# Fitting a nanobody to an ArsR-type protein

A tyrosine sits at the very end of a helix on our target, an HTH arsR-type domain-containing protein. Beside it lies a hydrophobic patch, and nearby runs an arginine-rich loop.

Here is the target: MLEALFGNSTIEKILFTLLVYGEGYALGIAKTFNAPVNRIQQQLRRLENGGIVASRLIGKVRIYSLNPRYPFLKELQAFLTKAYEFIPEKEKEAYYRKRTRPRRAGKPL

And here is our starting nanobody: QVQLVESGGGLVQTGGSLRLSCAASGRTSSIFAVGWFRQAPGKEREFVSSIQWNSGLTFYANSVKGRFTISRDNAKNTVYLQMNSLKAEDTAVYYCAARETPGYIRDDPEDYAYWGQGTQVTVSS

Backbone model:
């Protein structure tokens, strides 16, 4: 959908994941899309270096979110939210309506 | 702290409509999402719908999809639940709830830190 704008579909998938769930981590995103984890990590680092996403370390897992200090965050969220309306229902069900707890290193619930 | 007040409940016939309101006050800038939950007598509290505070993204339980619409009035810090084509199984106390944390799970009451007092919805035939 947005590949022509972003240069690849991996950026699109990451941004929708962070929009929809509010957060994400590299292995979880890679599993959702059946993609190599190193490709997800590379694009997350690119987005973080550009200030679009931010991360924090929770246990051994690095958690990413859209950066609250990004100057165009409100505009990015509005754009992604509009674009999300055009995602096919099958795709939303497969990727953006999962029920999965975030991974927590060494912590029982 | 965030305070939530529901309104708009009442008695309605099958096939009818109601609009619930949830007015938020306090530190509303910390809200990630507002959800509606319902609890019928003798049953567990169940997820109905949620809306992300800033993005406006919406999510629905399968049992209400196509009949209920959640929305937010940014100027009034108020979330609405428009309930159409009401059925007897929609009878419950409806609660609005707010969460400050993001996450993959949208439908777990334990993720919601703030709750309203509830408003009764009764659907009669």
């Amino acid at each position: 959908m947005l590949e022509a704008l972003f240069g690849n579909s991996t950026i699109e998938k990451i941004l929708f994941t962070l929009l929809v769930y509010g957060e994400g981590y590299a292995l979880g995103i890679a599993k959702t899309f059946n993609a190599p984890v190193n490709r997800i990590q590379q694009q997350l680092r690119r987005l973080e270096n550009g200030g679009i996403v931010a991360s924090r370390l929770i246990g051994k897992v690095r958690i990413y979110s859209l950066n609250p200090r990004y100057p165009f965050l409100k505009e990015l969220q509005a754009f992604l939210t509009k674009a999300y309306e055009f995602i096919p229902e099958k795709e939303k069900e497969a990727y953006y309506r999962k029920r999965t707890r975030p991974r927590r290193a060494g912590k029982p619930l | 702290q965030v305070q939530l007040v529901e309104s708009g409940g009442g008695l309605v016939q099958t096939g009818g409509s109601l609009r619930l309101s949830c007015a938020a006050s306090g530190r509303t800038s910390s809200i990630f999402a507002v959800g509606w939950f319902r609890q019928a007598p003798g049953k567990e509290r169940e997820f109905v719908s949620s809306i992300q505070w800033n993005s406006g993204l919406t999510f629905y339980a399968n049992s209400v999809k196509g009949r209920f619409t959640i929305s937010r009035d940014n100027a009034k810090n108020t979330v609405y639940l428009q309930m159409n084509s009401l059925k007897a199984e929609d009878t419950a106390v409806y609660y609005c709830a707010a969460r400050e944390t993001p996450g993959y799970i949208r439908d777990d009451p334990e993720d919601y830190a703030y709750w309203g007092q509830g408003t009764q919805v009764t659907v009669s035939s």

Numbering runs sequentially along each chain, without an antibody scheme. Every structure and every effect on binding comes from computer prediction, with nothing measured. We compare each design with the best so far, the reference, and all changes are in the binder.

## 1. p.Leu57Arg/p.Tyr104Arg/p.Ile105Thr

Leu57, in CDR2, rests on the target's Leu19, Val20, Thr81 and Tyr84. In CDR3, Tyr104 meets target Tyr21 and Thr100, and Ile105 meets target Arg99 and Arg101. After these changes, the binder shows a large predicted loss in affinity. Its placement becomes uncertain. Charge on the hydrophobic patch is a suspect, but we cannot yet separate the changes.

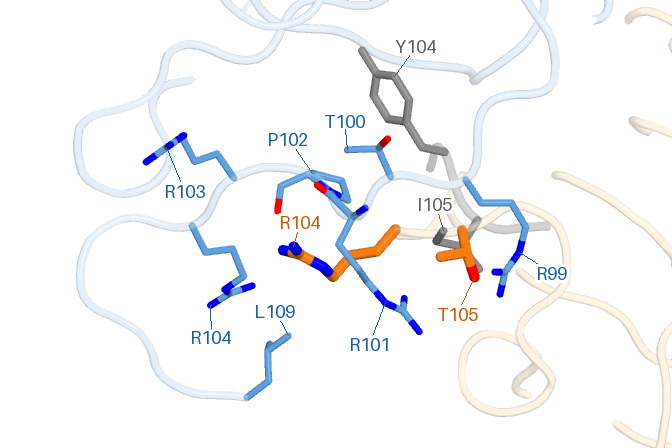
Binder p.Tyr104Arg/p.Ile105Thr, overlaid on the earlier pose near target Arg99, Thr100 and Arg101, with old side chains gray, new ones orange and target residues blue. In every panel, a dashed line is a polar contact in that particular model; the discussion ignores those that don't recur across predictions.

## 2. p.Leu57Ile/p.Phe59Trp/p.Ile105Ser

We change Leu57 and Ile105 again, along with CDR2's Phe59, which grazes target Val20 and Tyr84. In the presence of this trio, predicted binding appears diminished. No reliable arrangement emerges, and any of the three could be responsible.

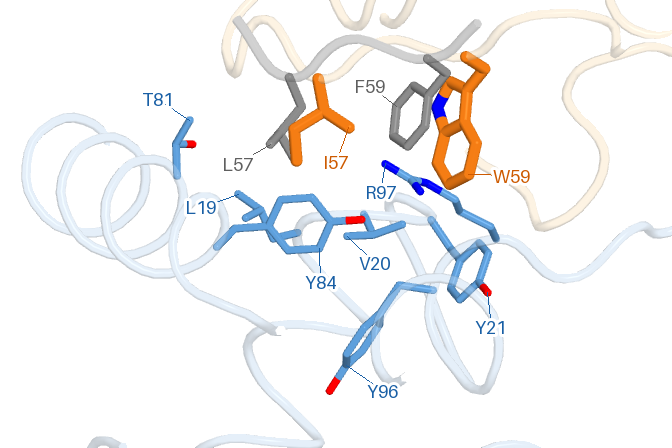
Binder p.Leu57Ile/p.Phe59Trp near target Val20, Thr81 and Tyr84.

## 3. p.Leu57Ile

Now we change only the leucine on the hydrophobic patch. So here's the deal with this variant: it is predicted to bind worse, with no dependable pose. Isoleucine is just as greasy but branches closer to the backbone, so the patch probably reads shape too.

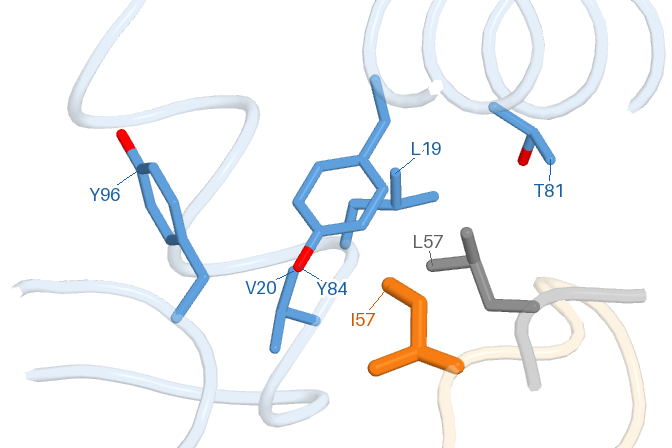
Binder p.Leu57Ile near target Leu19, Val20, Thr81 and Tyr84.

## 4. p.Ser55Gly/p.Phe59Met/p.Pro102Asp

CDR2's Ser55 brushes target Leu19 and Thr81, Phe59 skims the same patch, and CDR3's Pro102 lies against target Gly22 and Glu23. After these changes, computed affinity falls. The docking is unresolved; aspartate might repel the target's Glu23, though nothing isolates that effect.

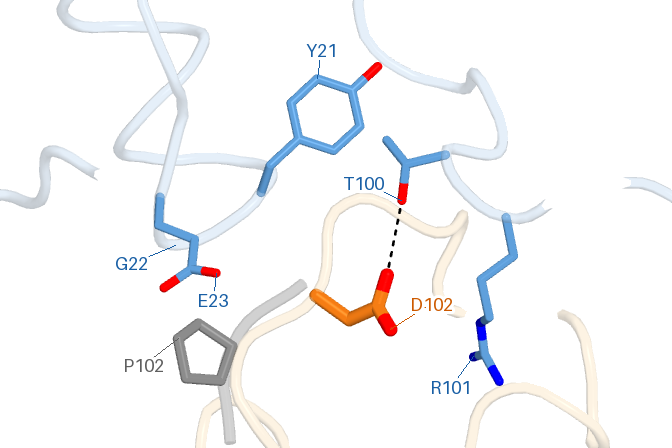
Binder p.Pro102Asp near target Tyr21, Gly22 and Glu23.

## 5. p.Asp111Gly

Asp111, in CDR3, forms a salt bridge with target Arg101. With glycine here, predicted binding appears unaffected. The bridge goes, as does binder Ile105's contact with that arginine, so this ion pair seems dispensable. We keep the starting design.

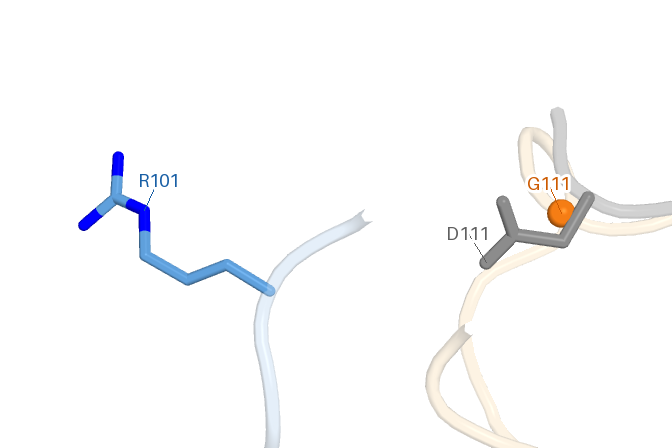
Binder p.Asp111Gly near target Arg101.

## 6. p.Asn54Asp/p.Pro102Lys/p.Glu110Asp

CDR2's Asn54 just reaches target Gln77, Pro102 sits against target Gly22 and Glu23, and CDR3's Glu110 has no lasting partner. This variant is predicted to bind better, and becomes the reference.

Binder Asp54 still grazes Gln77, Lys102 keeps proline's contacts despite approaching the target's positive Arg56, and Asp110 pairs with target Lys107. The pose shifts: binder Tyr104 trades target Thr100 for Arg97, Ile105 leaves target Arg101, and Arg106 loses its hydrogen bond to target Tyr96. Lysine may suit the acidic Glu23, but we cannot assign credit yet.

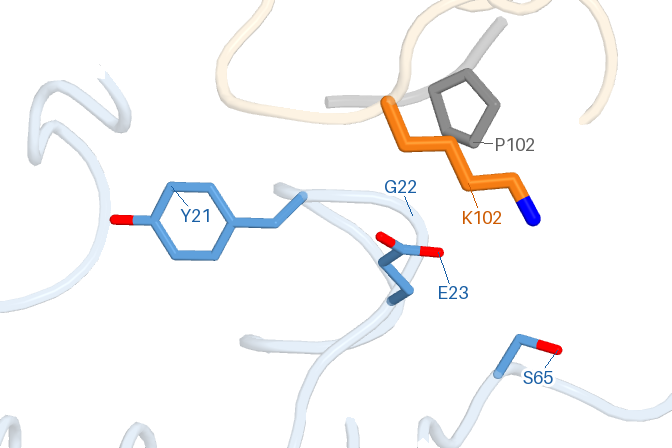
Binder p.Pro102Lys near target Tyr21, Gly22 and Glu23.

## 7. p.Asp110Glu

We reverse one of those changes, at the aspartate paired with target Lys107. Afterward, the binder shows parity in predicted affinity with the reference. Glutamate finds no steady partner, so that bridge is unlikely to explain the previous gain. Asp110 stays.

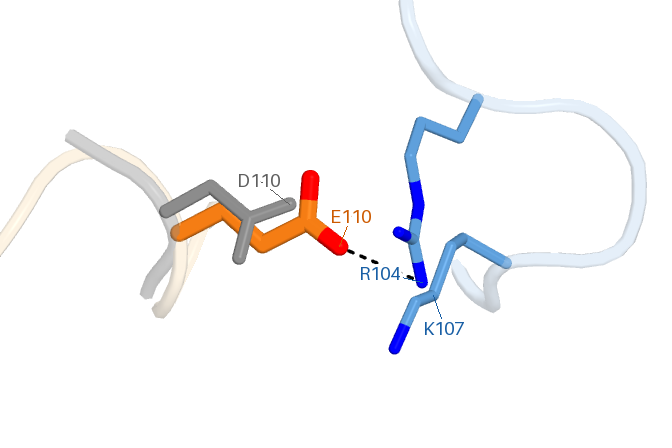
Binder p.Asp110Glu near target Arg104 and Lys107.

## 8. p.Trp53Val/p.Gly103Tyr/p.Asp107Pro

In this reference, CDR2's Trp53 and CDR3's Asp107 make no stable target contact, while Gly103 hydrogen-bonds to target Tyr21, backbone to backbone. With all three replaced, predicted binding appears sharply diminished. The complex has no trustworthy geometry. Tyrosine could crowd the backbone pairing, or the other changes could distort their loops.

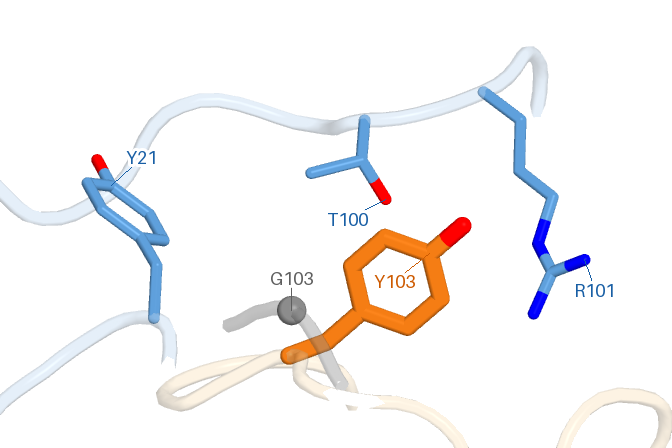
Binder p.Gly103Tyr, overlaid on the earlier pose near target Tyr21, Thr100 and Arg101.

## 9. p.Leu57Arg

Leu57 currently lies against target Val20, Thr81 and Tyr84. Here's the deal with arginine alone: the binder is expected to bind far worse, and cannot be placed with confidence. Burying a charge on this largely nonpolar surface is probably costly, and could by itself account for the first design's result.

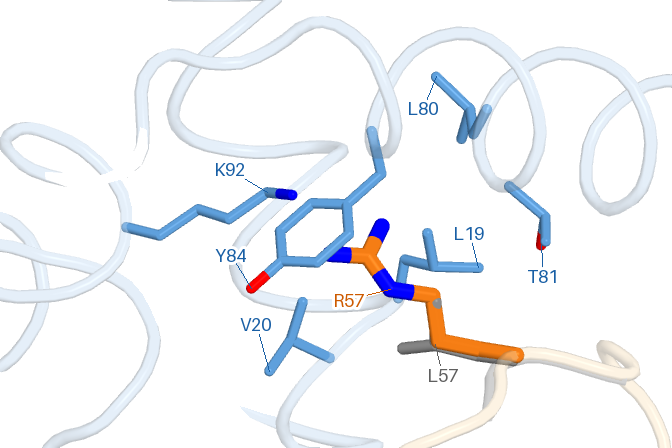
Binder p.Leu57Arg, overlaid on the earlier pose near target Val20, Thr81 and Tyr84.

## 10. p.Phe59Leu

Phe59 by now has no consistent target contact. After this change, the binder shows a predicted gain in affinity, and we carry it forward.

Leu59 only brushes target Arg97, but the pose moves. Binder Leu57 regains target Leu19, Ile105 meets target Arg97, and Tyr104 leaves target Tyr21 and Arg97 for Arg101. Binder Lys102 also escapes target Arg56. Perhaps the smaller side chain lets its neighbors settle better.

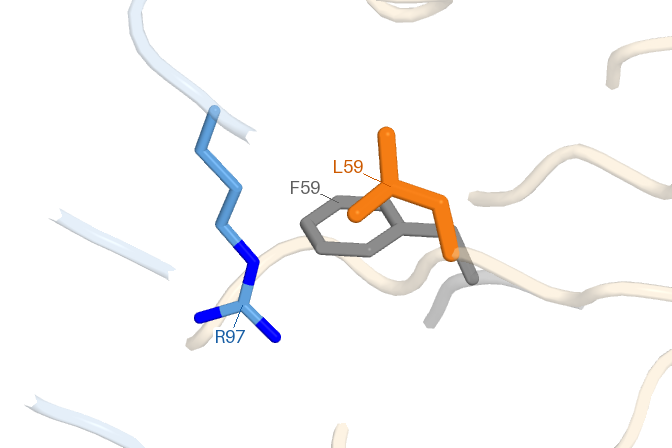
Binder p.Phe59Leu near target Arg97.

## 11. p.Phe32Arg/p.Leu57Val/p.Gly103Ala

CDR1's Phe32 leans on target Tyr21 and Gly22, Leu57 covers the patch, and Gly103 holds its backbone bond. In the presence of these changes, modelled binding appears greatly weakened. No clear pose remains. Valine branches early, like isoleucine, but the other changes may contribute too.

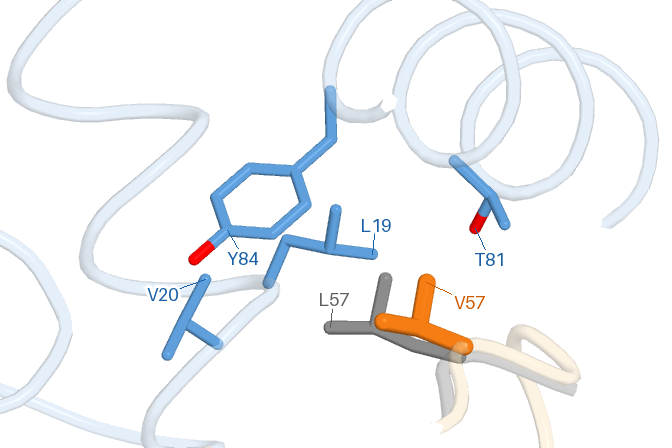
Binder p.Leu57Val, overlaid on the earlier pose near target Leu19, Val20, Thr81 and Tyr84.

## 12. p.Lys102Leu/p.Gly103Glu/p.Tyr104Trp

Here are three consecutive CDR3 residues: Lys102 against target Gly22 and Glu23, Gly103 bonded to target Tyr21, and Tyr104 along target Thr100, Arg101 and Pro102. This variant is predicted to bind far worse. With its placement in doubt, we can only suspect the lost positive charge or added bulk.

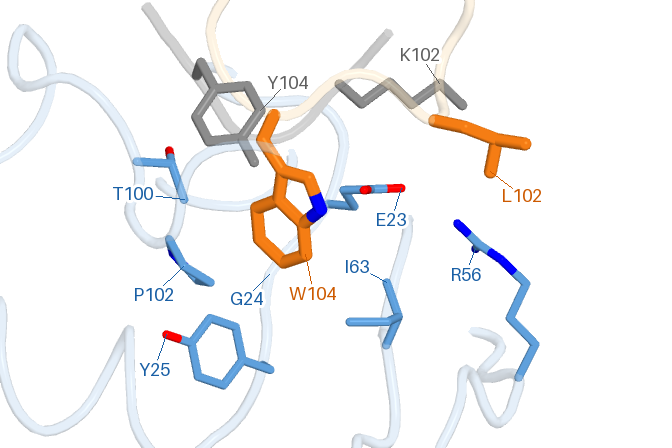
Binder p.Tyr104Trp/p.Lys102Leu near target Glu23, Tyr25, Thr100 and Pro102.

## 13. p.Lys102Pro

We restore the original proline where lysine meets target Gly22 and Glu23. After this reversal, predicted affinity drops steeply, and no convincing pose survives. The starting design accommodates proline, so context seems to matter: the shifted interface may depend on lysine's charge or its freer backbone.

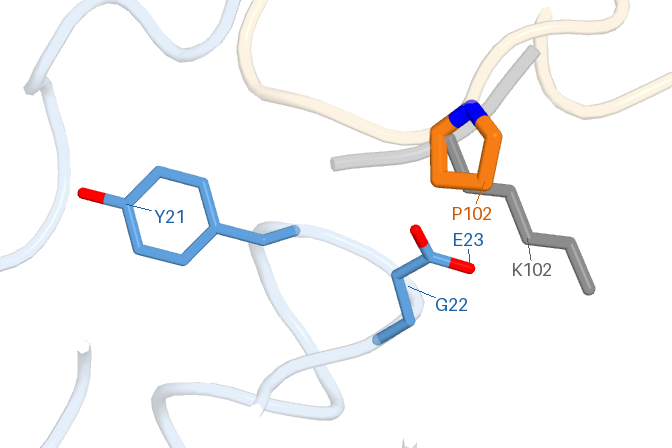
Binder p.Lys102Pro near target Tyr21, Gly22 and Glu23.

## 14. p.Tyr104Gly

This removes the ring lying along target Thr100, Arg101 and Pro102. Without it, computed binding appears unchanged. Gly104 hydrogen-bonds through its backbone to target Thr100, and binder Asp110 gains a salt bridge with target Arg104. Either the ring adds little or these contacts compensate. The reference stands.

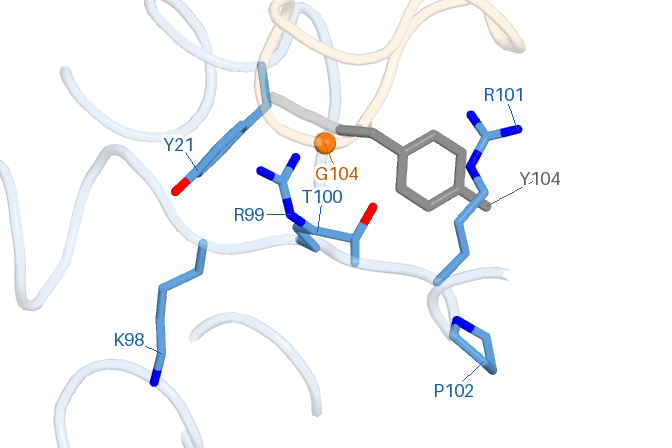
Binder p.Tyr104Gly near target Thr100, Arg101 and Pro102.

## 15. p.Phe32Ser/p.Gln52Val/p.Asp54Leu

Phe32 contacts target Tyr21 and Gly22, CDR2's Gln52 hydrogen-bonds to the backbone of target Leu19 and Val20, and Asp54 grazes target Gln77. The prediction for this variant is much weaker binding, with no settled orientation. Valine's side chain cannot make glutamine's bonds and serine has no ring, but their separate costs are unknown.

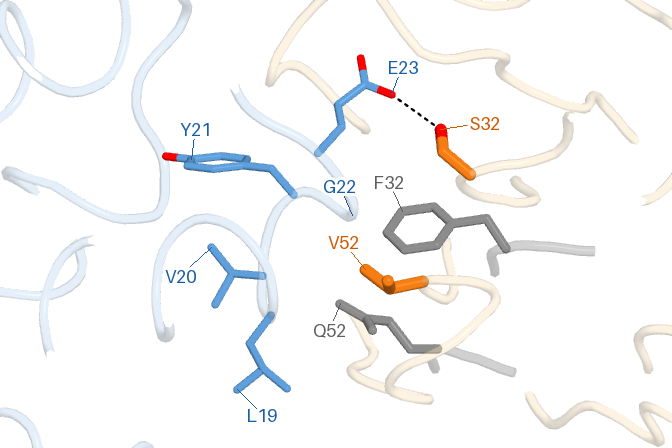
Binder p.Gln52Val/p.Phe32Ser near target Leu19, Val20, Tyr21 and Gly22.

## 16. p.Gly103Asn

Now we change only the glycine paired with target Tyr21. Afterward, the binder shows a large loss in predicted affinity. Asn103 merely skims that tyrosine, the backbone bond is gone, and the pose shifts. Binder Ile105 loses target Arg97, and Asp111 loses target Arg101. Such a close approach probably leaves no room for a side chain, consistent with every other replacement here.

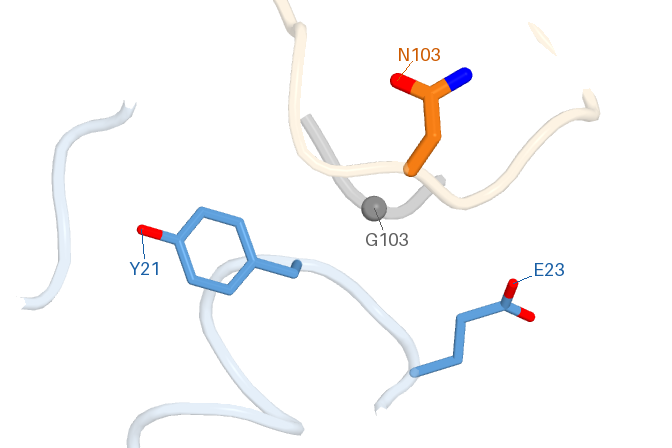
Binder p.Gly103Asn near target Tyr21 and Glu23.

## 17. p.Ile105Trp

Ile105 nestles against target Arg97 and Arg99. In the presence of tryptophan, predicted binding appears about the same. Trp105 lies against target Tyr96 and Arg97 and pairs its backbone with that of Arg99. There seems to be room for bulk without a clear reward, so isoleucine stays.

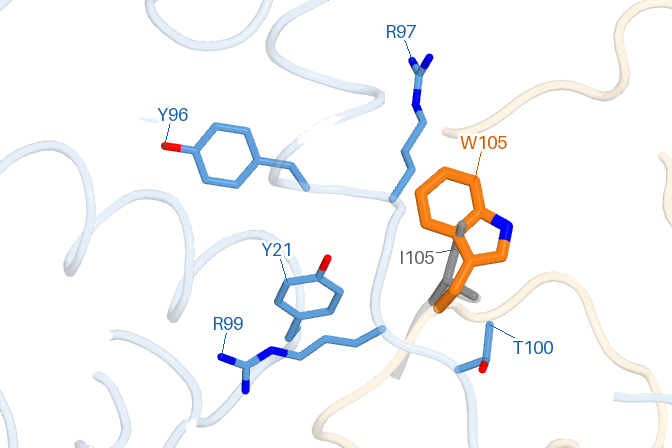
Binder p.Ile105Trp near target Tyr96, Arg97 and Arg99.

## 18. p.Tyr104Arg

We return to the tyrosine along target Thr100, Arg101 and Pro102. So here's the deal with this variant: it is predicted to bind better, and becomes the reference. The binder's Arg104 lies against target Arg101 despite their like charges. Arginines can stack, but these contacts do not really explain the gain. Notice that our first design contains this same change, in different company.

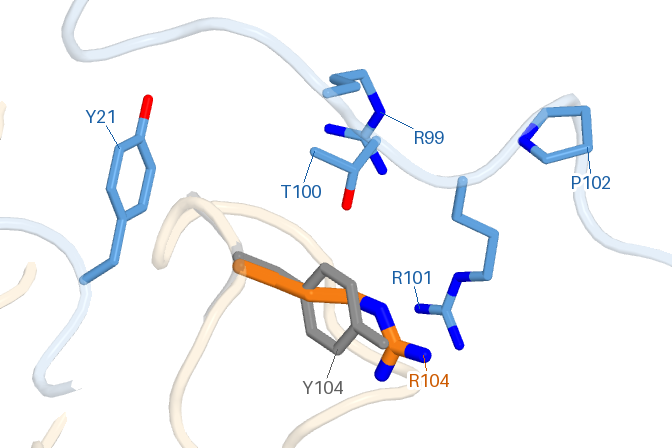
Binder p.Tyr104Arg near target Thr100, Arg101 and Pro102.

## 19. p.Phe32Tyr

We add a hydroxyl to the ring resting on target Tyr21 and Gly22. After this change, the binder shows a loss in predicted affinity. Tyr32 hydrogen-bonds to the backbone of target Val20, Tyr21 and Gly22 and still touches Gly22, but no longer rests against Tyr21. The new bonds may not repay the lost packing and the cost of stripping water from the hydroxyl.

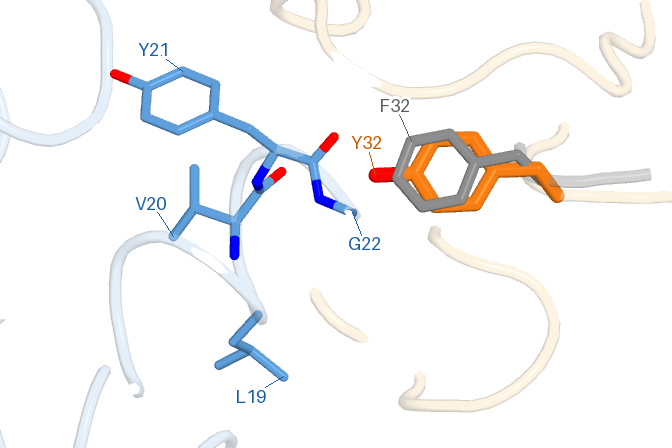
Binder p.Phe32Tyr near target Val20, Tyr21 and Gly22.

## What this target wants

Design 18 is the best overall, carrying p.Asn54Asp/p.Phe59Leu/p.Pro102Lys/p.Tyr104Arg/p.Glu110Asp. It is predicted to bind far better than the start, though its modelled interface is only moderately certain.

Its sequence is: QVQLVESGGGLVQTGGSLRLSCAASGRTSSIFAVGWFRQAPGKEREFVSSIQWDSGLTLYANSVKGRFTISRDNAKNTVYLQMNSLKAEDTAVYYCAARETKGRIRDDPDDYAYWGQGTQVTVSS

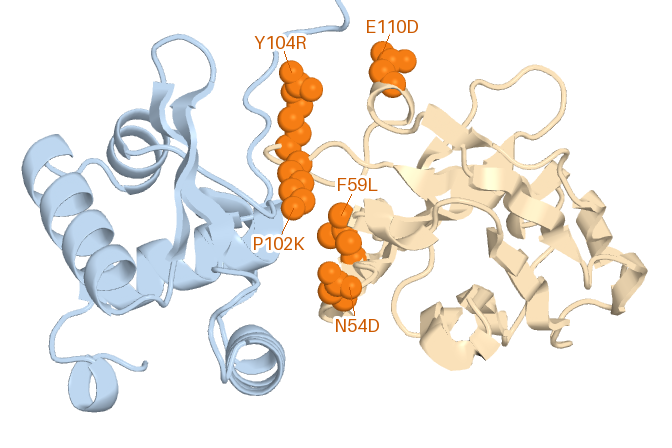
The final complex, with target pale blue, binder pale orange and side chains that differ from the start as orange spheres.

The predictions favor a precise fit around the target's Leu19 through Glu23. On the binder, that means leucine at 57 for the hydrophobic patch, glycine at 103 for the backbone bond to target Tyr21, phenylalanine at 32, and lysine at 102 beside target Glu23. Binder Gln52 supplies backbone-directed hydrogen bonds, though it is never changed alone. Leucine is preferred to phenylalanine at 59, apparently through an indirect effect.

The target's arginine-rich loop looks more forgiving. Binder Asp107, Asp108, Asp110 and Asp111 pair with its arginines, yet the individual bridges tested seem dispensable. Binder position 104 does best with arginine, and 105 accepts isoleucine or tryptophan.

The predictions argue against charge or early branching at binder position 57, a side chain at 103, a hydroxyl on the ring at 32, and a return to proline at 102 once the pose has shifted.